Mutating a helical minibinder against a PaaI family thioesterase

The surface this binder covers runs from the target's N-terminal loop, across a helix and its neighbouring strands, to the C-terminal tail, mixing greasy patches with charged side chains and exposed backbone. The target is a PaaI family thioesterase from Vallitalea, or possibly one domain of it, and the binder is a two-helix miniprotein of 63 residues. Every structure and binding outcome here is computed, not measured.

Target: MDMKNVVLKDDYIEARIDITDFYDQSYGIVHGGLTITFAETLAGLGSKNILDEDYMAVGQNITANHLRPKKIGGFLQGIGRLIHRGKRTHLWTIEIKDEKNKLISIVNVTNAIMELYSIKLEKGEK

Starting binder: SELEYLRATAEALLEHYGRQLKVAEQIAKEQGSERLERLARKVSSDYRRMVERYERALEEERQ

Co-folded model of the target and the binder:
């Protein structure tokens, strides 16, 4: 996924992806999974931008509303806003629009905020 | 088994953050801002530390 024109702020992330034939699911329509993956990536980077080095954001829940089909060609613009910044939870809302500024999808991403060393990879670690 | 569970969980996390690292590095290279470069370094550090923990856990299970 090749993101262009990235704008990154503490409560905001924006990026563009060009839609080539590689993303064709069938009959020239982009799969809804692309918009979900795009939104999840924006939310992850957005959260990591405001977290210090000892914390990471782990995708906990993703809810998507696919409102309009996207044809192959043109681009998608992702516009993410941080709706809630809690100690243990970040909530991002990502609007995904096409080159004609038509709303394609709205994706809500809930990131769980965890200490890097609290992720259980070994026995007995807390 | 417990080892199979730990391995599957670690591999899924490494795959997820590996993809995020590739995106962060590409953005930093192409746009070159201080903020994006700092973000890429943070993601890289996270990924590297998770790999080290995974490898250490595997070595300990074999002993």

Each mutant is built on the running best and compared with it. Mutations are always in the binder.

We begin with A to L at position 24, in the first helix, which is predicted to diminish binding sharply. The alanine only grazes the target's L45, and with leucine the binder can no longer be placed with confidence. A small residue beside a hydrophobic one can look like a gap to fill, but there may simply be no room.

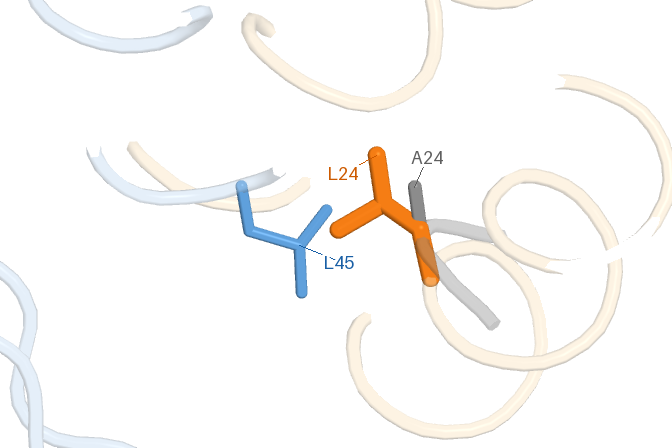
A to L at position 24 beside target L45, with the old side chain gray, the new one orange and the target blue. Here and below, any dashes link polar atoms that lie close in one sampled model; the text follows the consensus of the predictions, so the two can differ.

Pairing A to M at position 24 with R to A at position 53 gives a poorer predicted binder, with an uncertain placement. Methionine again adds bulk near the target's L45. In the second helix, alanine removes an arginine that hydrogen bonds to the backbone of target L116 and I119 and leans on Y117. Either change could be responsible.

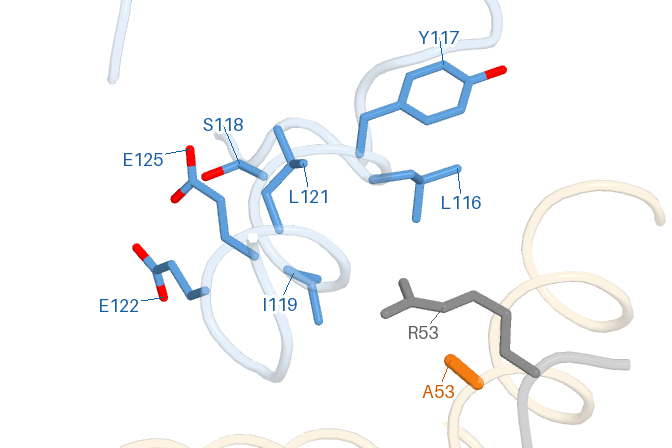
R to A at position 53, with target L116, Y117, S118, I119, L121, E122 and E125.

With Q to E at position 26, the modelled interface deteriorates badly. This first-helix glutamine hydrogen bonds to the target's D2 and the backbone of M3. Glutamate is nearly the same shape, but puts a negative charge beside D2, which already has the binder's E30 close by. No reliable structure emerges, and repulsion is the likely cause.

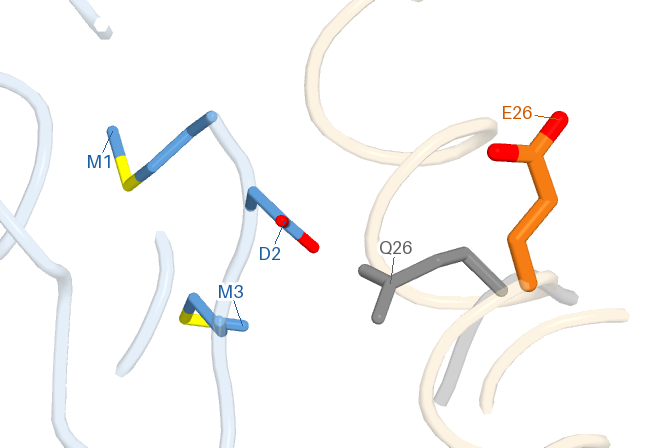
Q to E at position 26, with target M1, D2 and M3.

R to L at position 35 is strongly disfavored by the calculation. From the second helix, the arginine lies against the target's L8, forms a salt bridge with D10 and hydrogen bonds to N49. The mutant has no dependable binding position. Lost polar contacts might explain that, but so might a branched, greasy group sitting awkwardly at this partly polar edge.

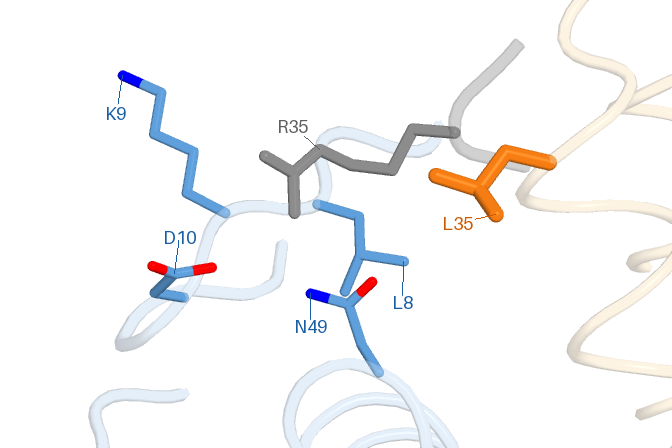
R to L at position 35, with target L8, K9, D10 and N49.

Next come Y to R at position 5 and Q to D at position 20, both in the first helix, and together they are expected to enhance affinity greatly. Neither residue at position 5 keeps steady contact with the target. At position 20, the glutamine rests on target G44 and L45, whereas the aspartate forms a salt bridge with K48. The binder's Y17 now also meets K48, and its L39 reaches target L8, although its K42 gives up hydrogen bonds to the target backbone. The new charge pair is the most visible explanation, but the mutations are not tested apart. Both carry forward in the new running best.

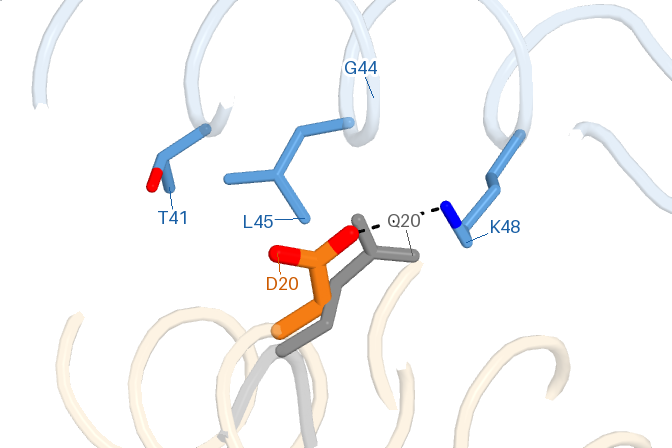
Q to D at position 20, with target T41, G44, L45 and K48.

Combining K to Y at position 42 with R to F at position 49 makes a much poorer predicted binder. Both sit in the second helix, where the lysine hydrogen bonds to the backbone of target D52 and Y55, and the arginine to that of E53 while touching L116. Long, flexible, positive side chains are good at reaching backbone oxygens, and rigid rings are probably poor substitutes. The mutant's placement is too uncertain to show which swap matters more.

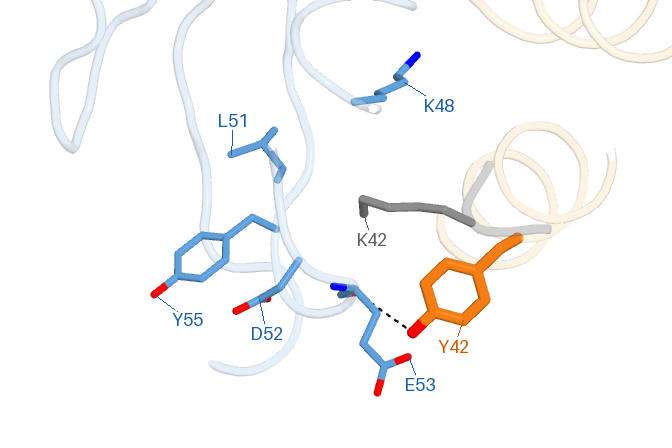
K to Y at position 42, with target K48, L51, D52, E53 and Y55.

D to V at position 46, in the second helix, is predicted to boost binding. In the running best, the aspartate only brushes target E53, Y55 and L116. Valine settles against E53, and the binder's K42 trades its hydrogen bond to the backbone of target Y55 for bonds to that of K48 and N49. Removing an acid from beside a glutamate plausibly helps, as may offering a nonpolar surface to that glutamate's carbon chain. The valine joins the running best.

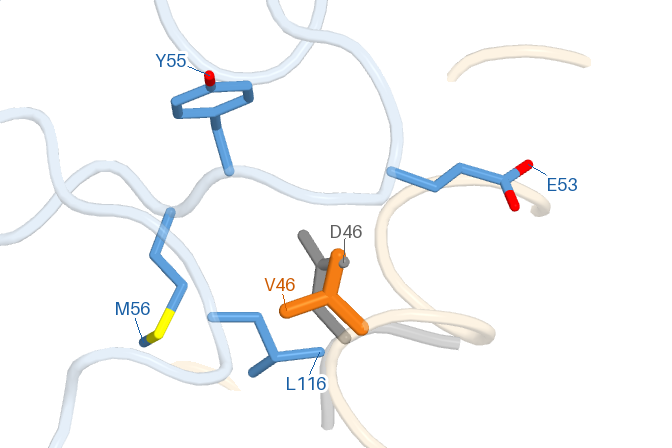
D to V at position 46, with target E53, Y55, M56 and L116.

When A to N at position 24 comes with R to K at position 53, the modelled interface deteriorates severely, leaving no trustworthy arrangement. Lysine keeps the charge but lacks the broad tip of arginine, which here bonds to the target's tail backbone and pairs with E125. Asparagine, meanwhile, brings a larger, polar group next to target L45. The blame cannot be divided, though every mutant that enlarges position 24 has fared worse.

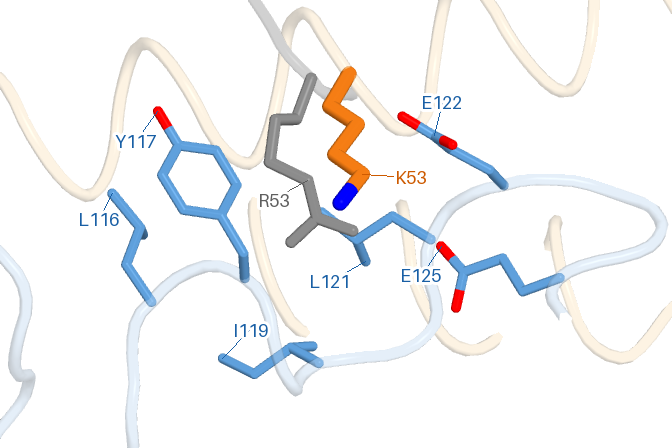
R to K at position 53, laid onto the earlier design's pose, with target L116, Y117, I119, L121, E122 and E125.

I to T at position 27 is expected to reduce affinity. The isoleucine, in the first helix, covers the target's M3 and V6. Threonine keeps only V6, and the binder's Q26 loses its hydrogen bond to the M3 backbone. A new contact between binder L36 and target V6 does not make up for this. The patch appears to need a larger, fully nonpolar side chain.

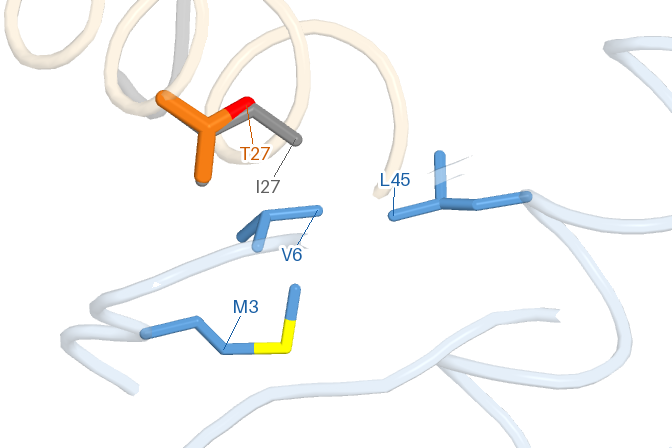
I to T at position 27, with target M3, V6 and L45.

Q to M at position 26 together with R to L at position 53 leaves predicted binding about the same, so the running best stands. Methionine still touches the target's D2, without the glutamine's hydrogen bonds. Leucine lies against target L116 and Y117, giving up the arginine's backbone bonds and its salt bridge with E125. Unless the two effects cancel, neither polar network is essential. That also casts suspicion on position 24 in the earlier double mutants.

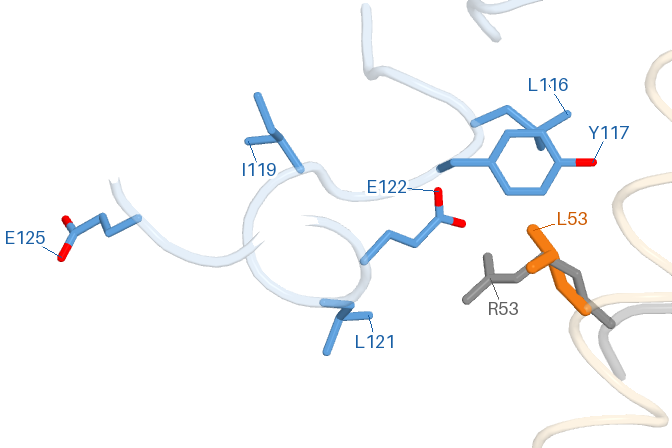
R to L at position 53, with target L116, Y117, I119, L121, E122 and E125.

The calculation heavily disfavors L to M at position 13 combined with R to Y at position 35. The leucine, in the first helix, sits against target V58 and I119, while the arginine engages L8 and D10. With no credible model of the mutant complex, the cause stays open, but tyrosine, like leucine before it, puts a bulky uncharged group at position 35.

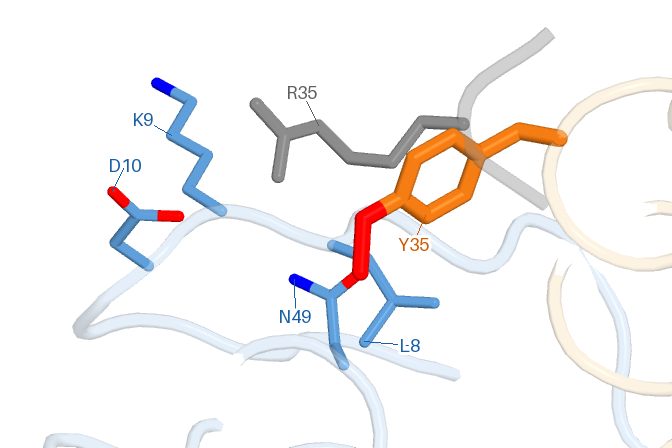
R to Y at position 35, with target L8, K9, D10 and N49.

R to A at position 62 makes no real difference to predicted affinity and is not kept. This position, at the end of the second helix, has no lasting contact with the target in either form. Binder L36 picks up target V6, a distant shift with no apparent benefit.

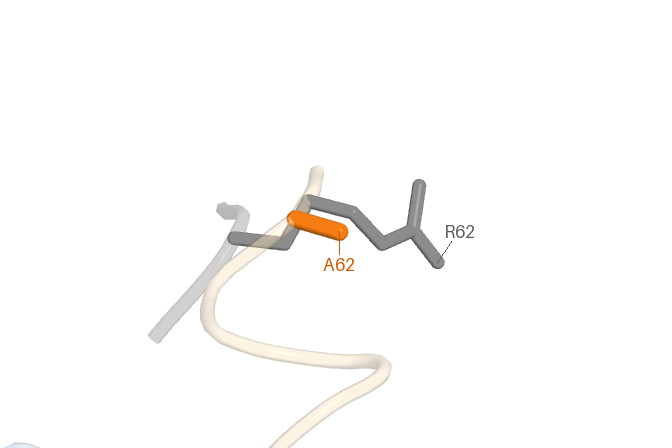
R to A at position 62, with no target residue near enough to be drawn.

Another mutant carries H to I at position 16, L to E at position 39 and A to L at position 57, and it is a far poorer predicted binder. Its position on the target is unresolved, and each change offers a possible reason. Isoleucine cannot make the histidine's hydrogen bond to target K48. Glutamate puts a charge where the binder's L39 nestles among target L8, L45, K48 and N49. Leucine adds bulk where the binder's A57 already meets target L121 and E122.

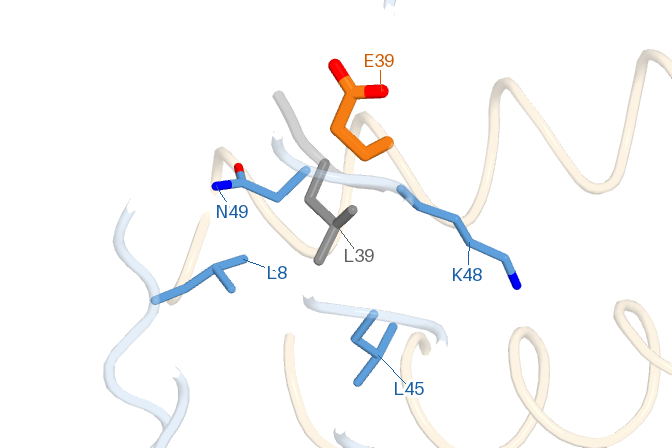
L to E at position 39, with target L8, L45, K48 and N49.

Q to K at position 26 leaves the modelled interface about as good as before, and the glutamine stays. Lysine replaces the hydrogen bonds to target D2 and M3 with a salt bridge to D2, apparently an even trade. Glutamine, methionine and lysine all seem acceptable here, which points to negative charge as the trouble with glutamate.

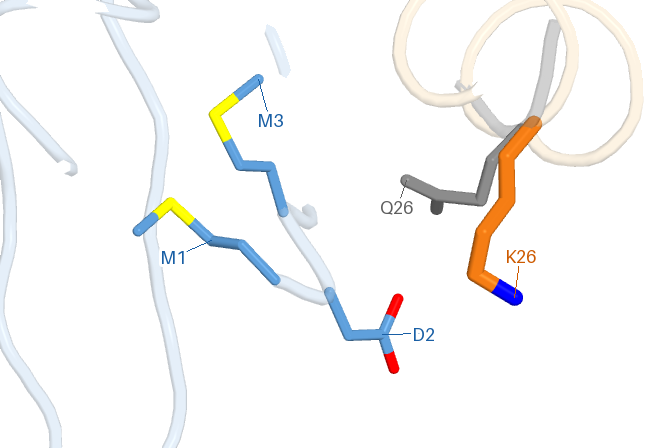
Q to K at position 26, with target M1, D2 and M3.

T to R at position 9, V to I at position 43 and M to L at position 50 are together expected to enhance affinity. In the first helix, the threonine makes no steady contact, but arginine stretches along target I119 and L121 and hydrogen bonds to the backbone of K120. Nearby, binder E2 gains a salt bridge with target K120, and binder L6 meets K120 and E122. The second-helix changes keep their partners, with position 43 against target K48 and position 50 against M56 and L116. A wider hold on the tail is a reasonable explanation, though no mutation is isolated. All three enter the running best.

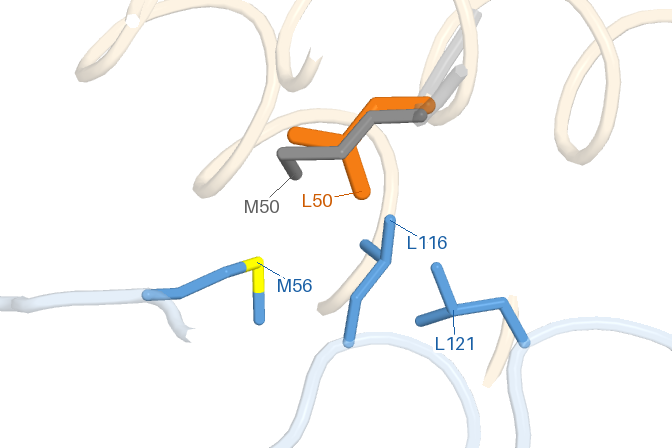
M to L at position 50, with target M56, L116 and L121.

With E to A at position 15 and R to A at position 35, predicted binding is essentially unchanged, and neither is adopted. Position 15, in the first helix, stays clear of the target. Alanine at 35 loses the salt bridge to target D10 and only skims L8. That salt bridge therefore looks dispensable, at least in this design, and the earlier losses with leucine and tyrosine may owe more to what those side chains add.

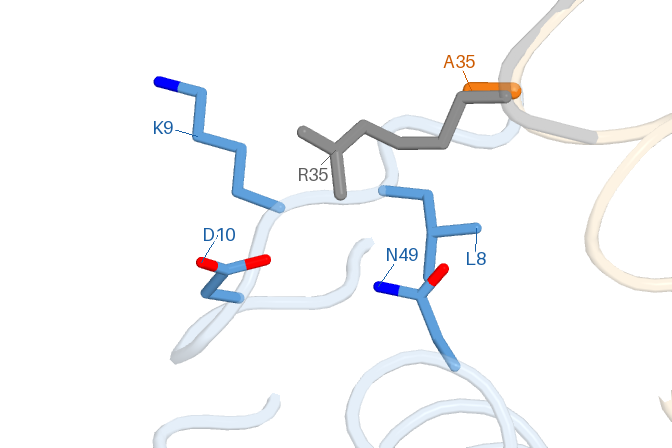
R to A at position 35, with target L8, K9, D10 and N49.

The best design overall carries R5, R9, D20, I43, V46 and L50. It is a far better predicted binder than the start, and its interface is modelled with confidence.

Final binder: SELERLRARAEALLEHYGRDLKVAEQIAKEQGSERLERLARKISSVYRRLVERYERALEEERQ

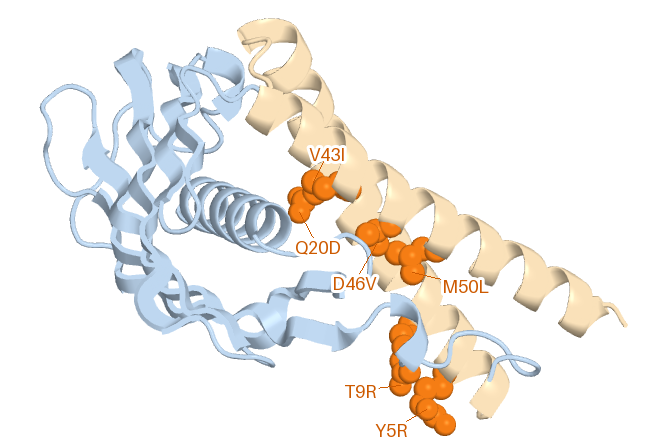
The final complex, with the target pale blue, the binder pale orange and the side chains that differ from the start as orange spheres.

For this target, the predictions favor a binder that surrounds the target's K48, with an acid at position 20 and H16, Y17, L39 and I43 alongside. They favor nonpolar side chains at position 27 against target M3 and V6, at 46 against E53 and M56, and at 13 and 50 around M56. Long, positive residues at binder positions 9, 42 and 49 reach exposed target backbone. Of these preferences, only those at 27 and 46 rest on single mutations.

Binder positions 15 and 62 appear to matter little, and 53 seems to accept leucine as well as arginine. The predictions argue against anything larger than alanine at 24, an acid at 26, a small polar residue at 27 and a bulky uncharged one at 35. Aromatic rings at 42 and 49 and a charge at 39 are also suspect, although they are seen only in combined mutants.